Side-chain changes in a minibinder against Trametes C-factor

The starting design is an 84-residue minibinder modeled against C-factor from Trametes, or possibly one domain of that protein.

Target sequence: MASKKTIVHVSSTGGSLGSIERVGARLVSYGMSKTALNMLARKQQAERPDFTILTVCPGWVKTGLGGDAAPLEPSESVAGLMKIITSATESDKGKYVRYNGEIIPW

Starting binder: MIELIAAAISKSDGSIRILKFRFIDEETGEYQDVYIVHLISVEYIDEFISVDELEELMKEARENNPEEISKKELKEKMEKLLFN

The two are predicted to dock like this:
């Protein structure tokens, strides 16, 4: 019985060192926490090559009340993440990716 | 077909959320086991479940007769895990 074993870590572009010049210097504590999570994900993938370990950014999402300035509906984010999960291949192991499929620099 | 295997929240403050499920190709019987893990605070990162612990949890859940869920139900659970 064939199987694929996948772990998805919910991170953020805010943890990307390579994105700092584009996204800015705000939210330092949040960024540090997501960078720490990114390190964990990278080490897990290195230790367990039999798993597919993905680090994902769900985007800036409209939360409950208000629907605010955030451009993304929760359902759109989830749909994108589901596509990434179900379509992942060996070449996707250890990647850092946004809900829409964009590769995020570490 | 989608089977919900388990949903877990950290012991004391809800800082870690895990959703486990399986996608099954009904024609071939091939499947994908998925953990979605949302660690909400860095101060709990040292309490993160190792890959071995996640794998053992998956074995235990299979013995507990996982529940089939709809795609809509899975999306709702993912939204709650991600954006609650």
């Amino acid at each position: 019985m064939a199987s694929k074993k996948t772990i998805v870590h919910v991170s953020s572009t805010g943890g990307s060192l390579g994105s700092i010049e584009r996204v800015g210097a705000r939210l330092v504590s949040y960024g540090m926490s997501k960078t720490a999570l990114n390190m964990l994900a990278r080490k897990q993938q290195a230790e367990r090559p039999d798993f597919t370990i993905l680090t994902v950014c769900p985007g800036w999402v409209k939360t409950g009340l208000g629907g605010d300035a955030a451009p993304l509906e929760p359902s759109e984010s989830v749909a994108g993440l589901m596509k990434i999960i179900t379509s992942a291949t060996e070449s996707d192991k250890g990647k850092y990716v946004r809900y829409n499929g964009e590769i995020i620099p570490w | 077909m989608i089977e919900l295997i388990a949903a877990a929240i950290s012991k004391s403050d809800g800082s870690i959320r895990i959703l486990k499920f399986r996608f099954i190709d009904e024609e071939t019987g091939e499947y994908q086991d998925v953990y979605i893990v949302h660690l909400i605070s860095v101060e709990y990162i040292d309490e993160f479940i190792s890959v071995d612990e996640l794998e053992e949890l998956m074995k235990e859940a299979r013995e507990n007769n996982p529940e089939e869920i709809s795609k809509k139900e899975l999306k709702e659970k993912m939204e709650k895990l991600l954006f609650n």

The binder's third strand pairs with the target strand running from Lys4 to Val10. The loop that follows lies against the target helix bearing Leu37, Leu40 and Gln44. The binder's first helix covers target Ile7 and forms salt bridges with Arg48, while its second meets target Pro74, Val78, Leu81 and Met82.

All structures and binding effects here are computed estimates, untested by experiment. Every substitution is in the binder, and each mutant is compared with the parent sequence, the best design up to that point.

Mutant 1. What impact do Gly29Ala and Tyr35Asn have on predicted binding strength? Gly29 grazes target Met1 and Ala2; Tyr35 rests on target Ile7 and makes backbone hydrogen bonds with Thr6 and Val8.

Prediction: Binding strength decreases sharply. The binder shifts, and neither new residue holds a steady contact. Losing the aromatic ring may destabilize the strand pairing, though Gly29Ala could also contribute.

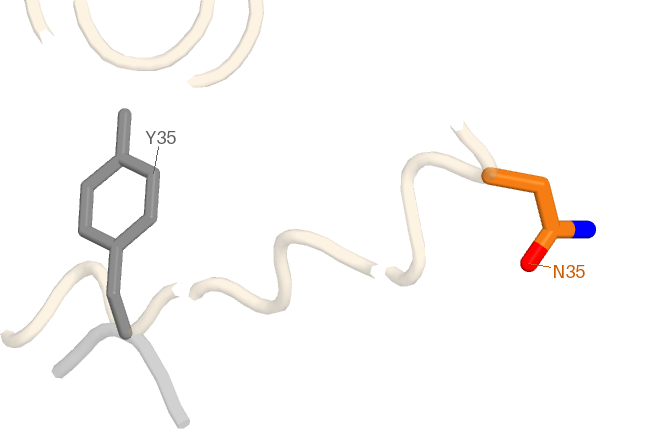
Tyr35Asn, with the old binder overlaid on the new pose and no target residue near enough to draw; close-ups show old side chains gray, new ones orange and target residues blue. The close-ups each come from a single predicted structure, whose polar contacts are dashed; only those that persist from model to model count as bonds in the text.

Mutant 2. What do Tyr31Lys and Leu82Lys do to predicted affinity? Tyr31 touches target Met1 and Ser3 and pairs with the backbone of Ala2 and Lys4. Leu82 sits against target Val10 and Leu81.

Prediction: They reduce it. Lys31 keeps only the backbone bond to target Lys4, and Lys82 has no lasting contact. A charge probably suits the nonpolar Val10 and Leu81 poorly, but either substitution could be responsible.

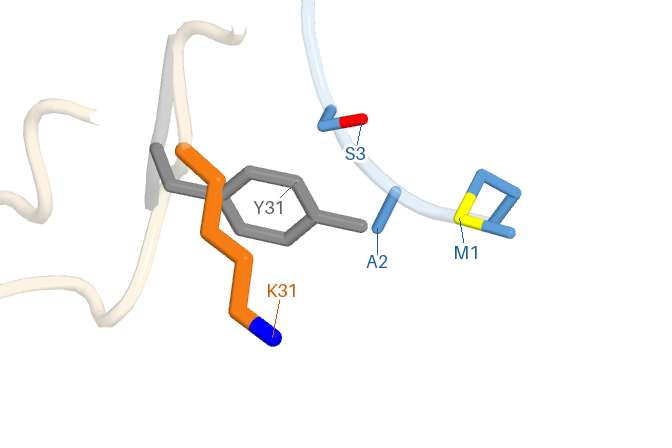
Tyr31Lys beside target Met1, Ala2 and Ser3.

Mutant 3. Does Ile49Glu weaken predicted binding? Ile49, in the loop, only brushes target Gln44.

Prediction: No, it strengthens it, and this mutant becomes the parent sequence. Glu49 lightly touches target Leu40 and Gln44. Elsewhere, binder Ile36 gains contact with target Val8, while binder Ile45 leaves target Ala36. Glutamate's own contacts do not explain the gain; replacing a little-used, branched hydrophobic side chain may suit the loop.

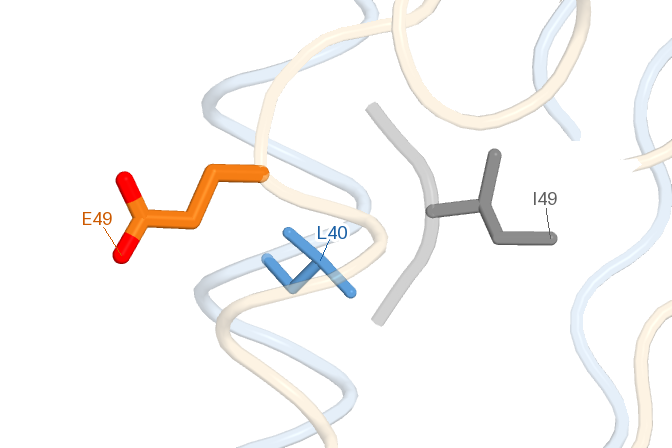
Ile49Glu near target Leu40, with the old binder overlaid on the new pose.

Mutant 4. Does Phe48Ala raise predicted binding? Phe48 hydrogen-bonds to target Gln44 through its backbone.

Prediction: It doesn't; binding is flat, and the parent sequence stays. Ala48 makes the same bond, which needs no particular side chain, so the ring appears dispensable.

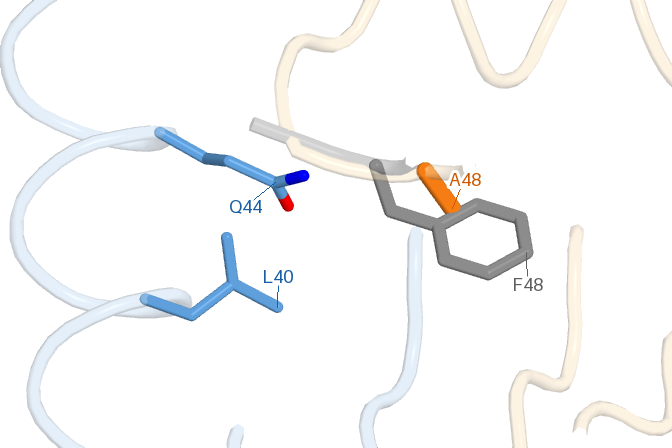
Phe48Ala with target Leu40 and Gln44.

Mutant 5. How does Glu30Asp affect predicted binding strength? Glu30 lies against target Ala2.

Prediction: Binding strength is essentially unaffected. Asp30 keeps that contact and adds a hydrogen bond to the Ala2 backbone. A bond to a probably flexible chain end may be worth little.

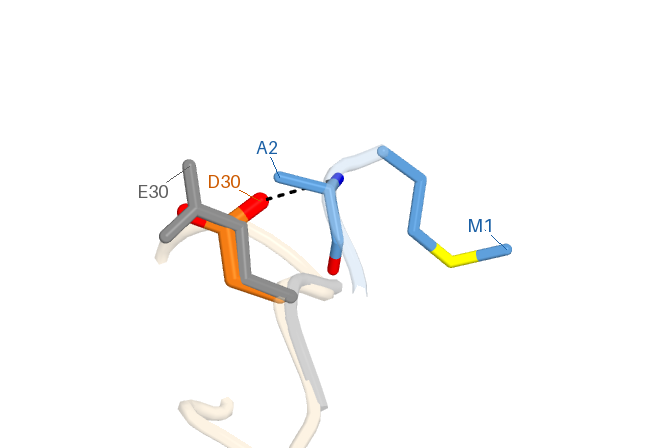
Glu30Asp next to target Met1 and Ala2.

Mutant 6. What does Ile36Asp do to predicted affinity? Ile36, on the pairing strand, packs against target Val8.

Prediction: It reduces it greatly. Asp36 hardly reaches target Val8 and Val10, and binder Leu82 loses target Leu81. The likely cost is trading hydrophobic packing for a charge in nonpolar surroundings; aspartate also favors strands less than isoleucine does.

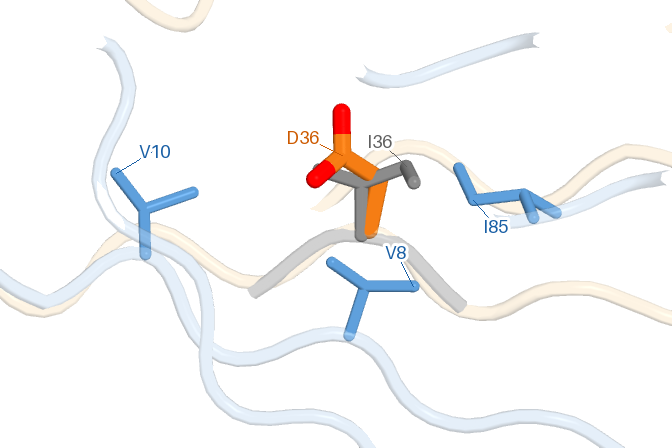
Ile36Asp among target Val8, Val10 and Ile85.

Mutant 7. Does Glu49Gln weaken predicted binding? Glu49 skims target Leu40 and Gln44.

Prediction: No, binding looks unaffected. Gln49 makes the same light contacts, suggesting that the earlier gain at this position does not depend on negative charge.

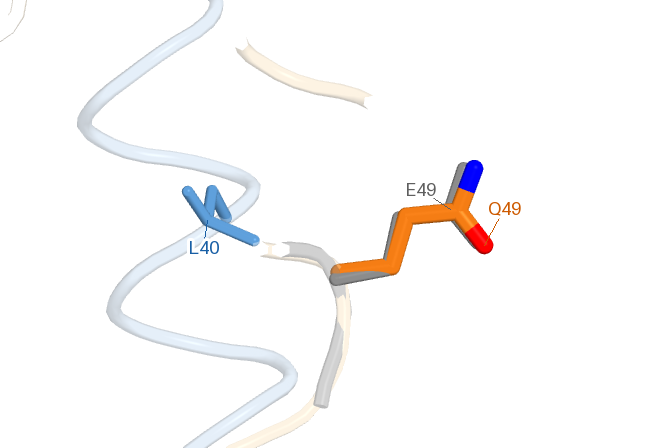
Glu49Gln near target Leu40.

Mutant 8. Do Val42Pro and Glu79Ile raise predicted binding? Val42 meets target Ser33, and Glu79 leans on target Pro74 and Val78.

Prediction: They don't; binding is about level. Both new residues keep those partners, while binder Ile36 and Leu82 lose target Val8 and Leu81, respectively. Both sites seem tolerant, although opposing effects could cancel.

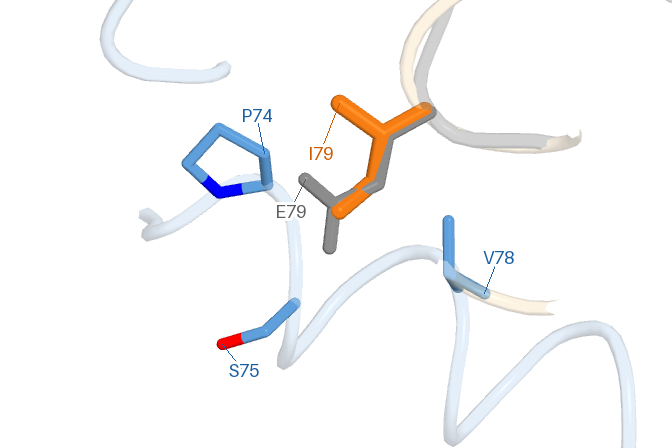
Glu79Ile with target Pro74, Ser75 and Val78.

Mutant 9. What impact does Leu82Trp have on predicted binding strength? Leu82 nestles against target Val10 and Leu81.

Prediction: Binding strength decreases greatly. Trp82 still touches both, but binder Glu79 loses target Val78, binder Phe83 loses target Pro58, and binder Gln32 loses its hydrogen bond to target Ile85. The large ring probably crowds the site and displaces other contacts.

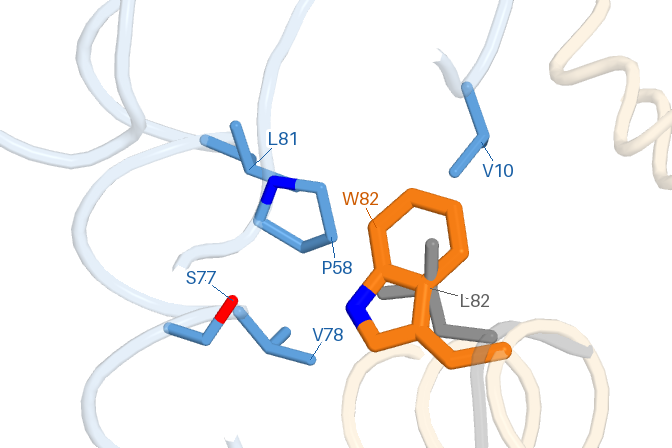
Leu82Trp amid target Val10, Pro58, Ser77, Val78 and Leu81.

Mutant 10. What do Glu49Ala and Glu79Tyr do to predicted affinity? Glu49 grazes target Leu40 and Gln44, while Glu79 contacts target Pro74 and Val78.

Prediction: They leave it about where it is. Ala49 retains the faint contacts, and Tyr79 keeps only Pro74. Neither glutamate seems essential, and position 49 apparently does not require a polar side chain.

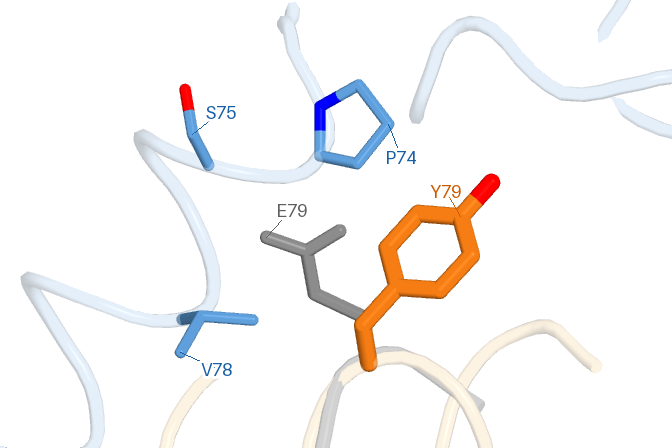
Glu79Tyr beside target Pro74, Ser75 and Val78.

Mutant 11. Does Glu30Leu weaken predicted binding? Glu30 touches target Ala2.

Prediction: No, binding looks unchanged. Leu30 moves to target Met1, and binder Tyr31 trades its backbone bond with target Ala2 for one with Ser3. The target's chain end seems to accommodate acidic and nonpolar neighbors alike.

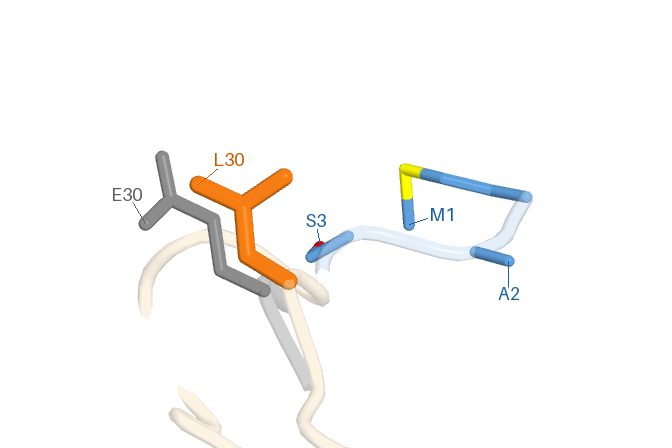
Glu30Leu with target Met1, Ala2 and Ser3.

Mutant 12. Does Glu49Pro raise predicted binding? Glu49 has only glancing contact with target Leu40 and Gln44.

Prediction: It doesn't; it lowers it. Pro49 just brushes Gln44. Binder Phe48 now lies on target His9 and Leu40, while the pairing strand loses contacts with target Ala2 and His9. Since glutamine and alanine are tolerated here, proline's constrained backbone and missing amide hydrogen are the likely problem.

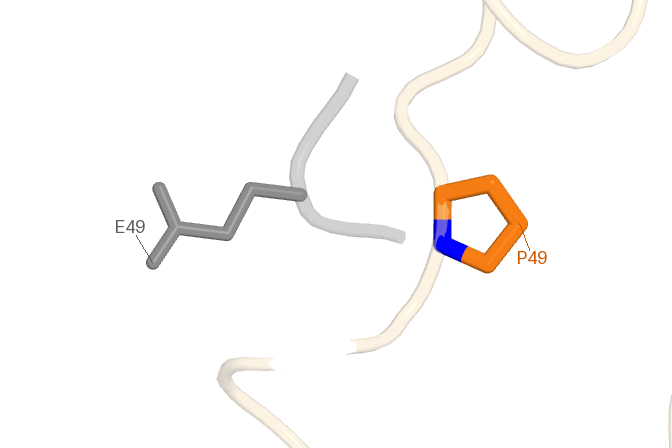
Glu49Pro, with the old binder overlaid on the new pose and no target residue within drawing range.

Mutant 13. How do Val34Met and Ile36Trp affect predicted binding strength? Val34 rests on target Ile85, and Ile36 on target Val8.

Prediction: Binding strength decreases steeply. Met34 adds target Thr86, and Trp36 spreads across target Val8, Val10, Leu81, Met82 and Ile85, but binder Gln32 loses its bond to the Ile85 backbone. More contact need not mean a better fit: together, the larger side chains may overfill the space.

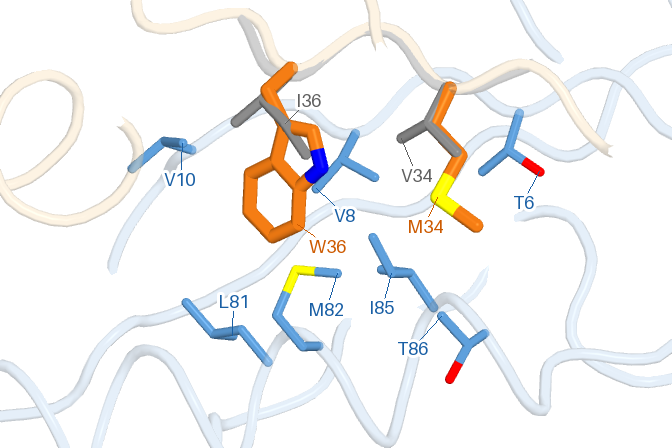
Ile36Trp and Val34Met among target Thr6, Val8, Val10, Leu81, Met82, Ile85 and Thr86.

Mutant 14. What do Gln32Tyr and Asp52Tyr do to predicted affinity? Gln32 touches target Lys4 and Ile85 and hydrogen-bonds to Thr6 and the Ile85 backbone. Asp52 forms a salt bridge with target Arg48.

Prediction: They reduce it. Tyr32 preserves the glutamine's interactions, whereas Tyr52 scarcely meets Arg48. The lost salt bridge is a plausible cause, though neither substitution is tested alone.

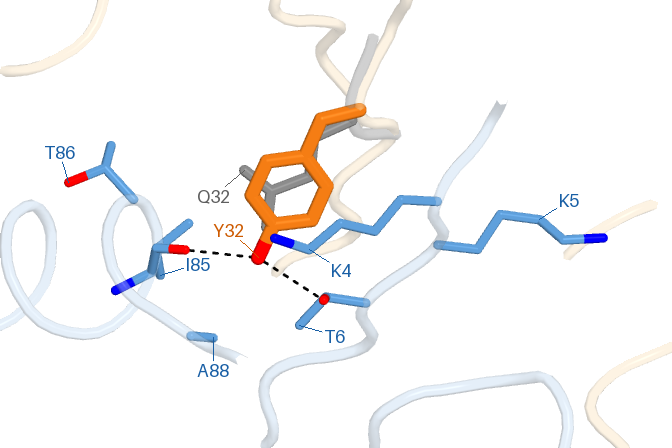
Gln32Tyr with target Lys4, Lys5, Thr6, Ile85, Thr86 and Ala88.

Mutant 15. Does Leu82Ile weaken predicted binding? Leu82 contacts target Val10 and Leu81.

Prediction: No, binding looks much the same. Ile82 keeps Val10 and exchanges Leu81 for target Pro58. Set beside the lysine and tryptophan mutants, this suggests a site suited to a medium-sized aliphatic side chain.

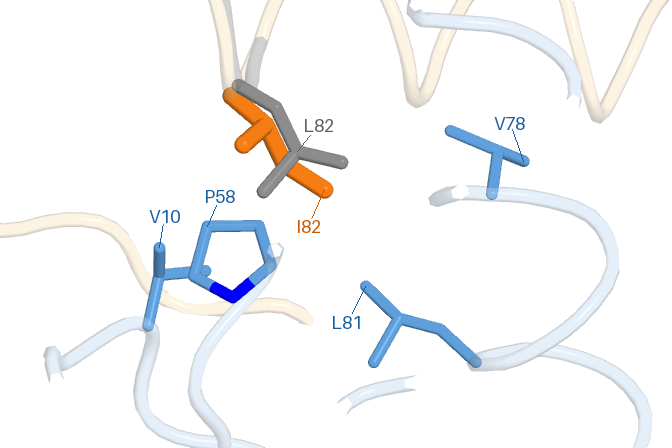
Leu82Ile near target Val10, Pro58, Val78 and Leu81.

Mutant 16. Do Gln32Ile and Leu54Lys raise predicted binding? Gln32 lies against target Lys4 and Ile85 and hydrogen-bonds to Thr6 and the Ile85 backbone; Leu54 covers target Ile7.

Prediction: They don't; they lower it substantially. Ile32, whose side chain cannot hydrogen-bond, keeps only Lys4. Lys54 finds no stable partner, and binder Val51 loses target Ile7, Arg48 and Phe51. Both the missing bonds and a charge beside the hydrophobic Ile7 patch could contribute.

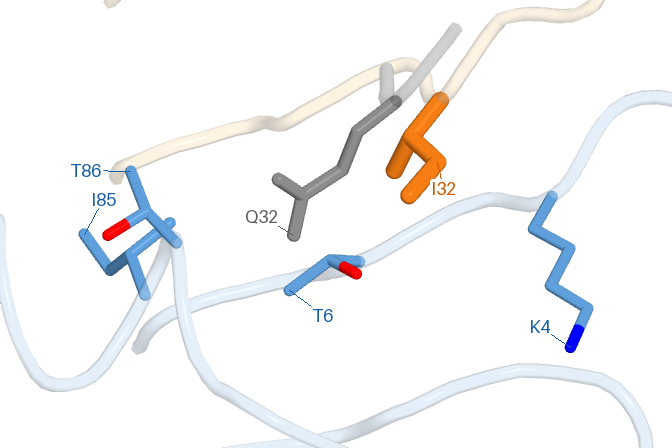
Gln32Ile beside target Lys4, Thr6, Ile85 and Thr86.

Mutant 17. What impact do Phe48Val and Ser50Thr have on predicted binding strength? Phe48 bonds to target Gln44 through its backbone, and Ser50 brushes target Gln44 and Glu47.

Prediction: Binding strength increases, and both substitutions are kept. Val48 retains the bond, and Thr50 grazes Gln44. Binder Leu39 and Val42 gain contact with target Leu37, and binder Ile45 with target Ala36. The two beta-branched residues may steady the loop, but their effects cannot be separated, and similar contacts appear in mutants that bring no gain.

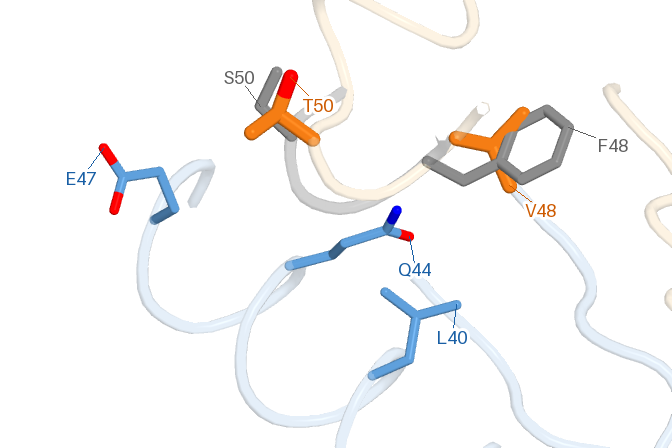
Phe48Val and Ser50Thr with target Leu40, Gln44 and Glu47.

The best design overall is mutant 17, which carries Phe48Val, Ile49Glu and Ser50Thr. Its interface is modeled with confidence, and it is predicted to bind far better than the starting design.

Final binder: MIELIAAAISKSDGSIRILKFRFIDEETGEYQDVYIVHLISVEYIDEVETVDELEELMKEARENNPEEISKKELKEKMEKLLFN

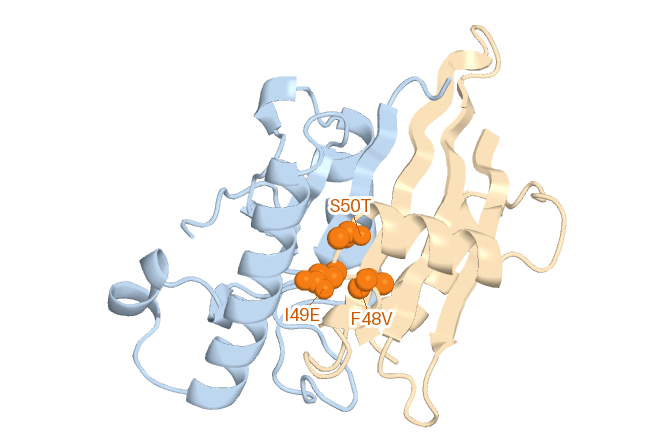
The whole final complex, with the target pale blue, the binder pale orange and side chains that differ from the start as orange spheres.

For this target, the predictions favor an intact strand pairing from binder Tyr31 to Val37, flanked by well-fitted hydrophobic side chains. They favor isoleucine at binder position 36 against target Val8, and leucine or isoleucine at 82 against target Val10. Less directly, because the evidence comes from paired substitutions, they favor binder Tyr35 and Leu54 over target Ile7, a hydrogen-bonding side chain at 32 toward target Thr6 and Ile85, and an acid at 52 facing target Arg48.

The predicted gains come from the binder loop beside target Gln44, with Val48 and Thr50 together and Glu49 in place of isoleucine; glutamine or alanine at 49 appears comparable. Binder positions 30, 42 and 79 tolerate the replacements tried without benefit. The predictions argue against charge or tryptophan-sized bulk at binder positions 36 and 82, and against proline at 49.